User: A glutamate in a proline-rich loop stands out at this site on a bacterial PhnB-like domain-containing protein.

The target: MTTPYVQPYLFFGGRCEEALEFYRTTLGAQVDMLMRHKESPESPPPGMLAPGFENKIMHASFHIGATTLMASDGCGEDSHFDGFSLSLTVPTEAEADRTFAALAEGGQVRMPLTKTFWSSRFGMLTDRFGISWMITVQE

The starting three-helix minibinder: MSPIERKKQIMRRFVKENRKEVDAFLDLVKEAPEKEGSKVGAGRIWVLGMAAIDKASQRAAAQ

The two are predicted to dock like this:
Amino acid sequence: MTTPYVQPYLFFGGRCEEALEFYRTTLGAQVDMLMRHKESPESPPPGMLAPGFENKIMHASFHIGATTLMASDGCGEDSHFDGFSLSLTVPTEAEADRTFAALAEGGQVRMPLTKTFWSSRFGMLTDRFGISWMITVQE
Amino acid sequence: MSPIERKKQIMRRFVKENRKEVDAFLDLVKEAPEKEGSKVGAGRIWVLGMAAIDKASQRAAAQ
């Protein structure tokens, strides 16, 4: 590696597997690694893993296009996304329309996808897991 | 074997083959919980430690 890179890590608090499937179908996300707590070569310290979390995701990585992200359920139920947004740039208006509608299912539209002076499509939403998104078209 | 199952095996083998070093690292991870004593934060630090071990294992296997 000769250039620095940054990869987000998302904590889904028990919903990681559901989220990865959602992003697979809506964004074409591809899971590159996935390990449940029960599959791990290391047990967490006693008392750290919430009851019922043995089958939850200890660690996963996935990519959307060229960007790799990481995710897990942590060791217990707590999922709160605040202080960031993910910006998705897609190549066409049709892809933006489809993707925005799909991501918004079960979530909240904050700014409808519309033409702006800098882009043929721009919009904002919070998805069903609480992640904030901006969607835009690359020229 | 699927590519994901192969990556799991790589991680498991790395931990086994580097037992002492992994133990030392995880001791640091256990000592790194939030200064405020957050249980949620401690669990998150643990899985971040495991993610780091996985990343190292995949890099080592690629050499």

How should I read the comparisons?

Advisor: Every structure and binding effect here comes from computation, not experiment. Each mutant is compared with the parent sequence, the best design so far, and replaces it only if predicted to bind better.

User: The binder's Lys30, in helix 2, rests on target Pro45, and its Lys55, in helix 3, hydrogen-bonds to target Tyr5. Does K30Q/K55V make a better binder?

Advisor: No, it is predicted to be no different. Gln30 still meets Pro45, while Val55 has no steady partner, so the hydrogen bond seems dispensable.

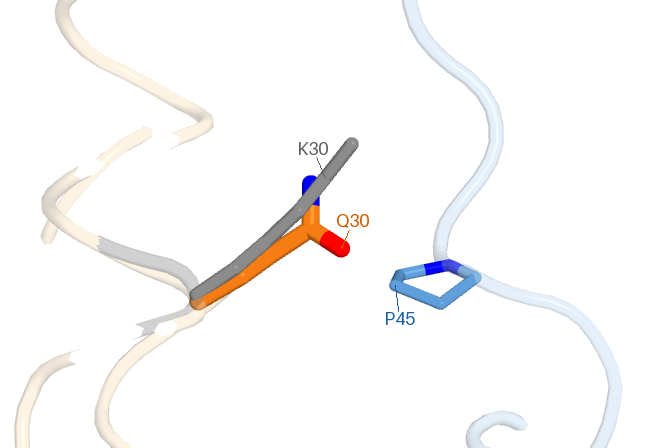
K30Q beside target Pro45, with the old side chain gray, the new one orange and the target blue. Only one of the repeated predictions is pictured each time, with dashes for its possible hydrogen bonds; the description keeps to bonds found in a majority of the models.

User: Binder Ala51, in helix 3, sits against target His59. Say we introduce A51Q: gain, loss or no real change?

Advisor: No real change is predicted. Gln51 also reaches target Tyr9 and Met70, but binder Arg44 loses its salt bridge to target Asp78, perhaps an even trade.

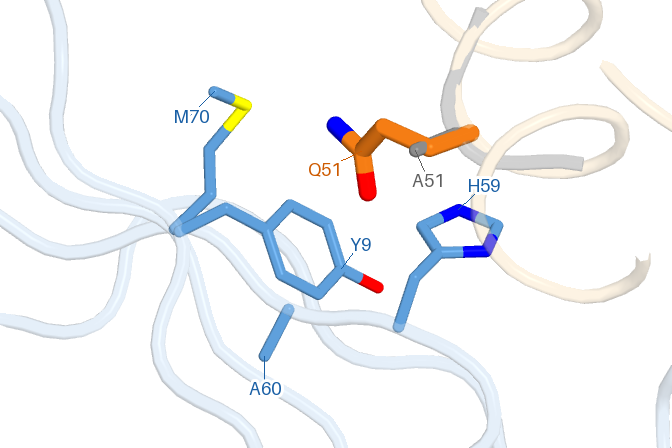
A51Q with target Tyr9, His59 and Met70.

User: Binder Arg44 touches target Phe11 and bonds to Asp78's side chain and backbone. Binder Asp54 touches target Met33 and hydrogen-bonds to His59. Is binding enhanced by R44I/D54P?

Advisor: No, predicted binding is greatly diminished, and the mutant cannot be placed reliably. Proline may disrupt helix 3, though either substitution could be responsible.

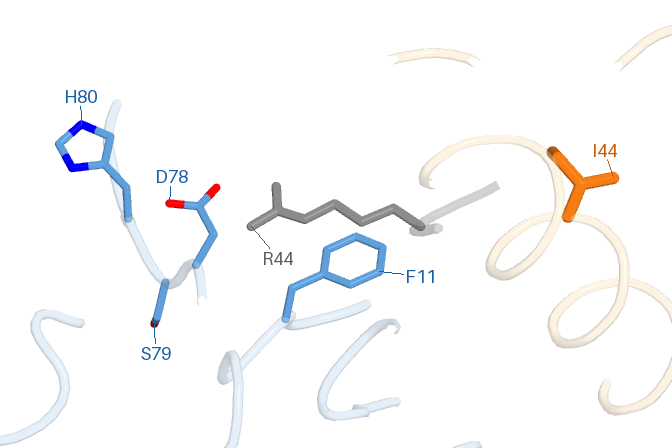
R44I laid onto the parent's pose, near target Phe11, Asp78 and His80.

User: In helix 1, binder Ile4 grazes the target strand from Val31 to Leu34. Binder Lys8 lies across target Met33 and Met35 and pairs with Glu39. Does binding get worse or better with I4A/K8F?

Advisor: Far worse, the predictions say, with no dependable bound arrangement. Phenylalanine cannot replace lysine's salt bridge, but shrinking Ile4 may matter too.

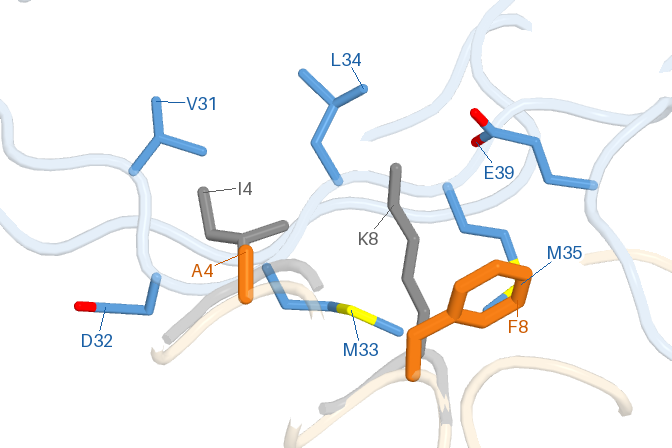
I4A/K8F with target Val31 through Met35, and Glu39.

User: Binder Arg19, in helix 2, forms a salt bridge with the target's loop glutamate, Glu42. Tighter or looser binding after R19M?

Advisor: Looser, as modelled. Uncharged Met19 finds no lasting contact, which suggests that the charge pair contributes.

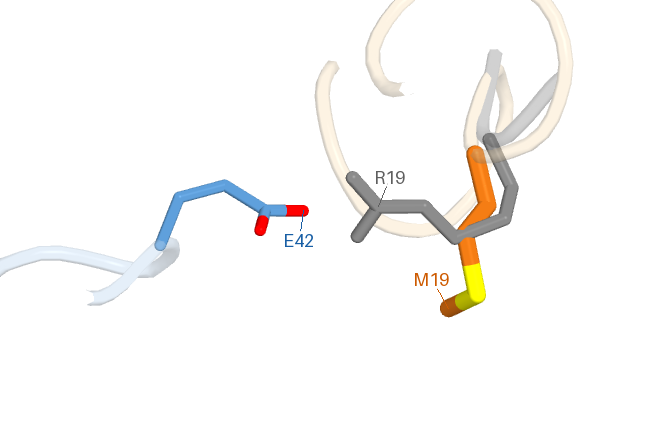
R19M near target Glu42.

User: Binder Val15 touches target Pro41 and Glu42, and binder Val47 touches target Gly74. Does V15M/V47F improve the binder?

Advisor: No, computed binding is about the same. Met15 keeps both partners, and Phe47 adds target Phe11, His37, Met58 and Cys75. Losses elsewhere, including some helix 1 packing and binder Arg44's salt bridge, may offset the ring's reach.

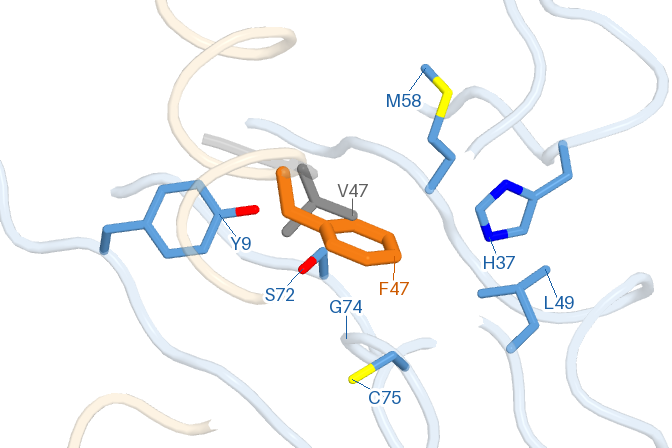
V47F among target Tyr9, His37, Met58, Gly74 and Cys75.

User: Binder Gln9, in helix 1, has no steady partner, while Lys55 bonds to target Tyr5. Suppose we make Q9E/K55E: gain, loss or no real change?

Advisor: No real change in predicted binding. Glu9 stays clear and Glu55 only brushes Tyr5, again suggesting that this hydrogen bond matters little.

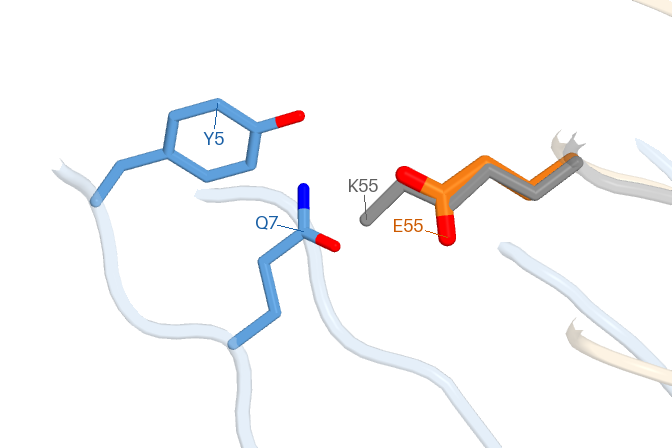
K55E near target Tyr5 and Gln7.

User: Binder Lys39, in helix 3, just reaches target Gly47. Does K39Y enhance binding?

Advisor: No, it is essentially unaltered in the prediction. Tyr39 leans on target Met48, and binder Lys55 gains a hydrogen bond to target Gln7. These contacts may be too peripheral to help.

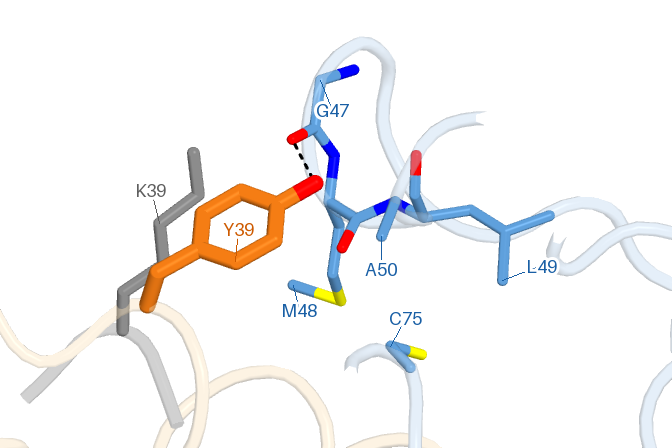
K39Y near target Gly47, Met48 and Cys75.

User: In helix 3, binder Met50 lies against target Glu42 and Met58, while binder Arg59 makes no steady contact. Is binding worse or better with M50L/R59E?

Advisor: Most likely neither, by the predictions. Leu50 keeps both partners, apparently an adequate hydrophobic replacement, and Glu59 merely skims target Tyr5.

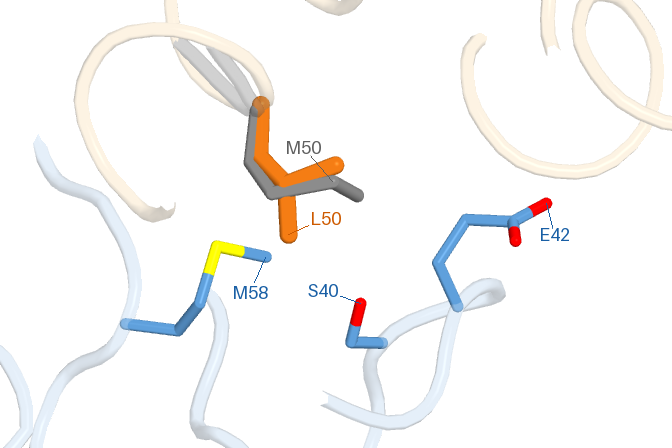
M50L with target Ser40, Glu42 and Met58.

User: Binder Arg12, in helix 1, hydrogen-bonds to the target backbone at Glu39 and rests on Pro41. Tighter or looser after R12N?

Advisor: Neither, really, as computed. The shorter Asn12 hardly reaches them, so those contacts seem expendable, although a new hydrogen bond from binder Lys55 to target Gln7 may compensate.

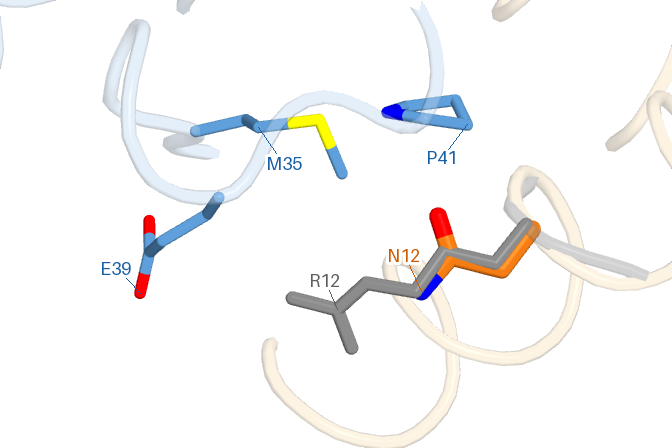
R12N near target Met35, Glu39 and Pro41.

User: Binder Gly43, in helix 3, lightly touches target Met48 and Cys75. Does G43L make a better binder?

Advisor: No, a worse one is predicted. Leu43 presses against both, but binder Val40 and Arg44 lose their hold on target Asp78. The added bulk probably nudges this part of the helix away.

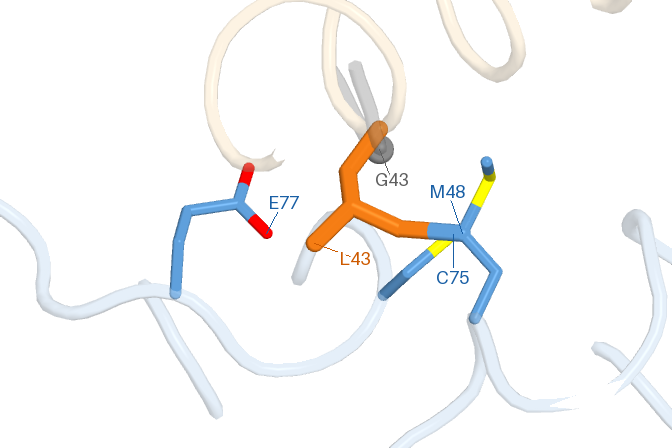
G43L with target Met48, Cys75 and Glu77.

User: Say we introduce M50L alone, where the binder meets target Glu42 and Met58. Gain, loss or no real change?

Advisor: No real change is expected. Leucine again keeps both contacts, though binder Val15 slips off Glu42. Methionine's sulfur appears unnecessary.

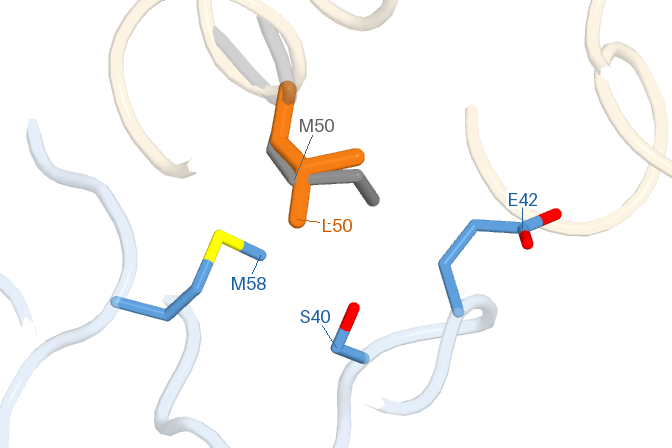
M50L beside target Ser40, Glu42 and Met58.

User: Binder Pro33, in helix 2, lacks a steady contact, and Val47, in helix 3, touches target Gly74. Is binding enhanced by P33I/V47I?

Advisor: Yes, predicted binding is enhanced, and this becomes the parent sequence. Ile33 reaches target Met48, while Ile47 nestles among target Tyr9, Phe11, Met58, Gly74 and Cys75. Binder Asp23 also no longer sits near the like-charged target Glu42. Better hydrophobic packing is a plausible reason, but neither substitution can be credited alone.

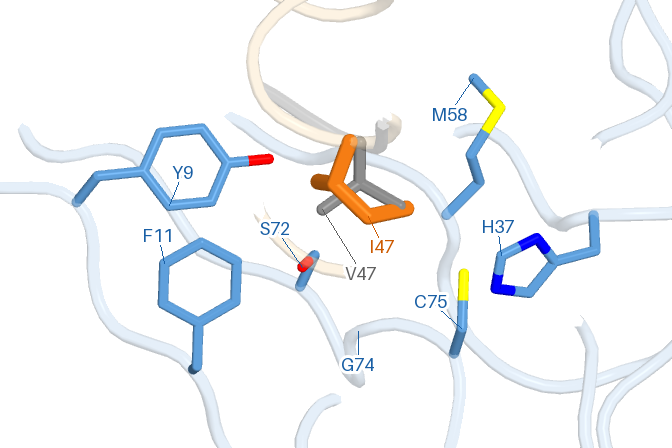
V47I among target Tyr9, Phe11, Met58, Gly74 and Cys75.

User: Binder Lys39 grazes target Gly47, while binder Arg44 lies on target Phe11 and pairs with Asp78. Does binding get worse or better with K39H/R44L?

Advisor: Much worse, according to the predictions. His39 meets target Met48, and Leu44 keeps Phe11 but cannot pair with Asp78. Since position 39 tolerates tyrosine, losing arginine is the likelier cause.

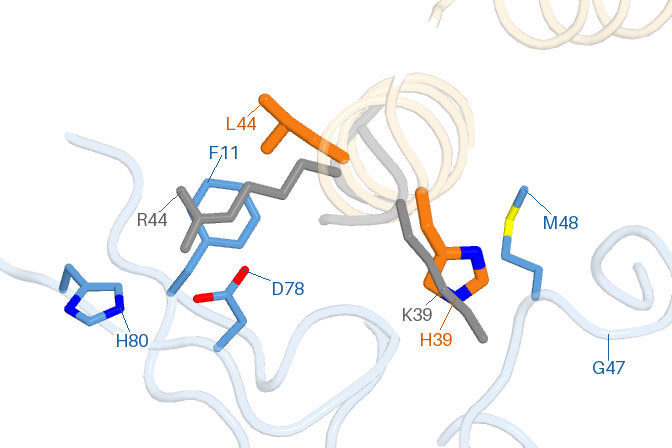
K39H/R44L with target Phe11, Gly47, Met48 and Asp78.

User: Binder Lys8 spans target Met33, Met35 and Glu39. Tighter or looser after K8P?

Advisor: Far looser, as modelled. Pro8 scarcely touches the strand, the Glu39 salt bridge disappears, and binder Lys7 loses its hydrogen bond to target Asp32. Proline probably distorts helix 1 as well as removing a long, charged side chain.

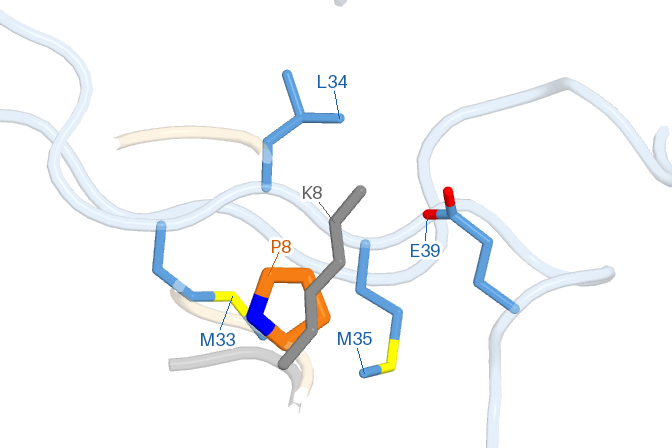
K8P near target Met33, Leu34, Met35 and Glu39.

User: Binder Arg19 and Arg44 pair with target Glu42 and Asp78, respectively. Does R19E/R44E improve the binder?

Advisor: No, it is predicted to be far worse. Glu44 still touches target Phe11, but both salt bridges vanish and binder Asp23 again approaches Glu42. Acids facing acids likely repel, though each substitution's share is unknown.

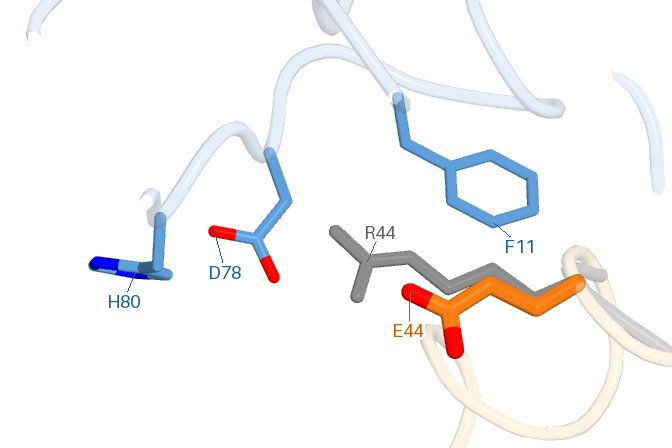
R44E with target Phe11, Asp78 and His80.

User: Binder Leu28, in helix 2, has no steady target contact. Suppose we make L28K: gain, loss or no real change?

Advisor: A predicted gain, so L28K joins the parent sequence. Lys28 has no steady partner either, so contacts do not explain it. Lysine might suit an exposed position or complement the target's acidic surface from a distance.

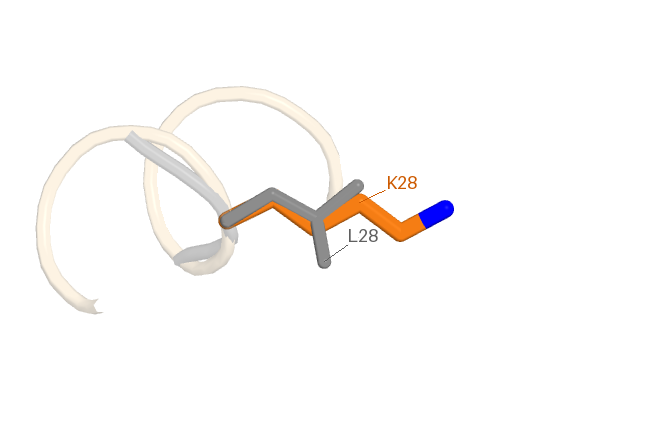
L28K, with no target residue close enough to draw.

User: The binder's neighbouring Asp27 also lacks a target partner. Is binding enhanced by D27S?

Advisor: No, computed binding is essentially unaltered. Ser27 stays out of contact, and simply making the binder less negative seems insufficient.

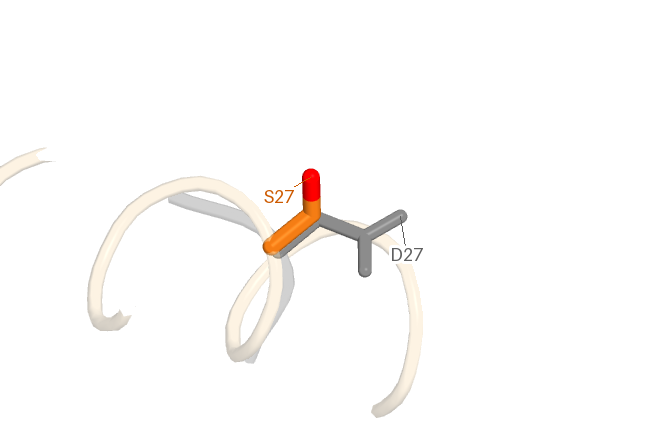
D27S, with no target residue near enough to show.

User: Binder Lys7, in helix 1, hydrogen-bonds to the target backbone at Asp32 and leans on Met33. Worse or better with K7M?

Advisor: Worse, most likely, going by the prediction. Met7 keeps the packing but loses the hydrogen bond, the probable cause. Binder Arg44's salt bridge goes too, though other mutants tolerate that.

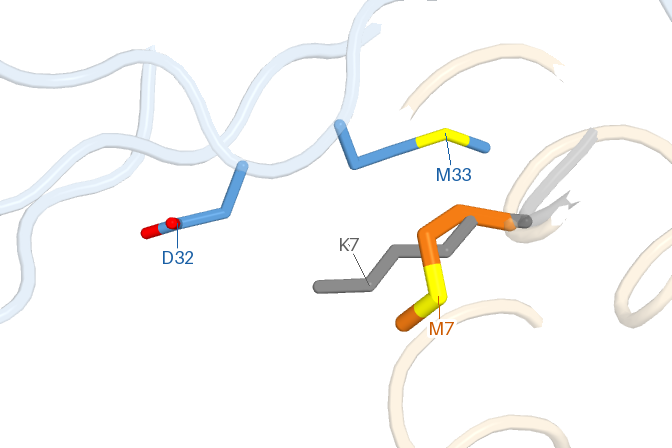
K7M beside target Asp32 and Met33.

User: Which design comes out best?

Advisor: The one carrying L28K/P33I/V47I, which is predicted to bind better than the start, with a confidently modelled interface.

Its sequence: MSPIERKKQIMRRFVKENRKEVDAFLDKVKEAIEKEGSKVGAGRIWILGMAAIDKASQRAAAQ

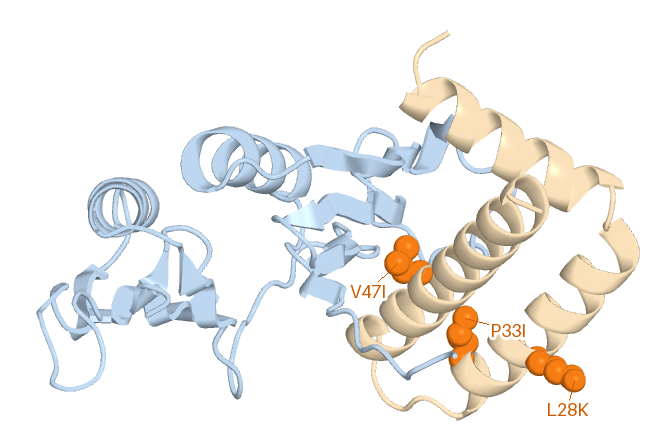
The final complex, with the target pale blue, the binder pale orange and the L28K/P33I/V47I side chains as orange spheres.

User: What does this target want from a binder?

Advisor: The predictions favor a hydrophobic centre flanked by positive side chains. In helix 3, binder Ile47 and Leu48 cover target Tyr9 and Phe11, binder Trp46 lies along the proline-rich loop, and binder Asp54 hydrogen-bonds to target His59, though their separate contributions are untested. Isoleucines at 33 and 47 are favored together, position 50 accepts methionine or leucine, and lysine beats leucine at 28, outside the interface.

Around that centre, binder Lys8, Arg19 and Arg44 meet target Glu39, Glu42 and Asp78, while binder Lys7 bonds to the target backbone. The evidence is cleanest for Lys7 and Arg19, since Arg44 changes only alongside other residues, and Lys8 changes alone only to proline.

The predictions argue against removing or reversing those charges, putting proline within the contacting stretches of helices 1 and 3, or adding bulk at Gly43. Extra contacts alone, as with A51Q or K39Y, do not ensure better predicted binding.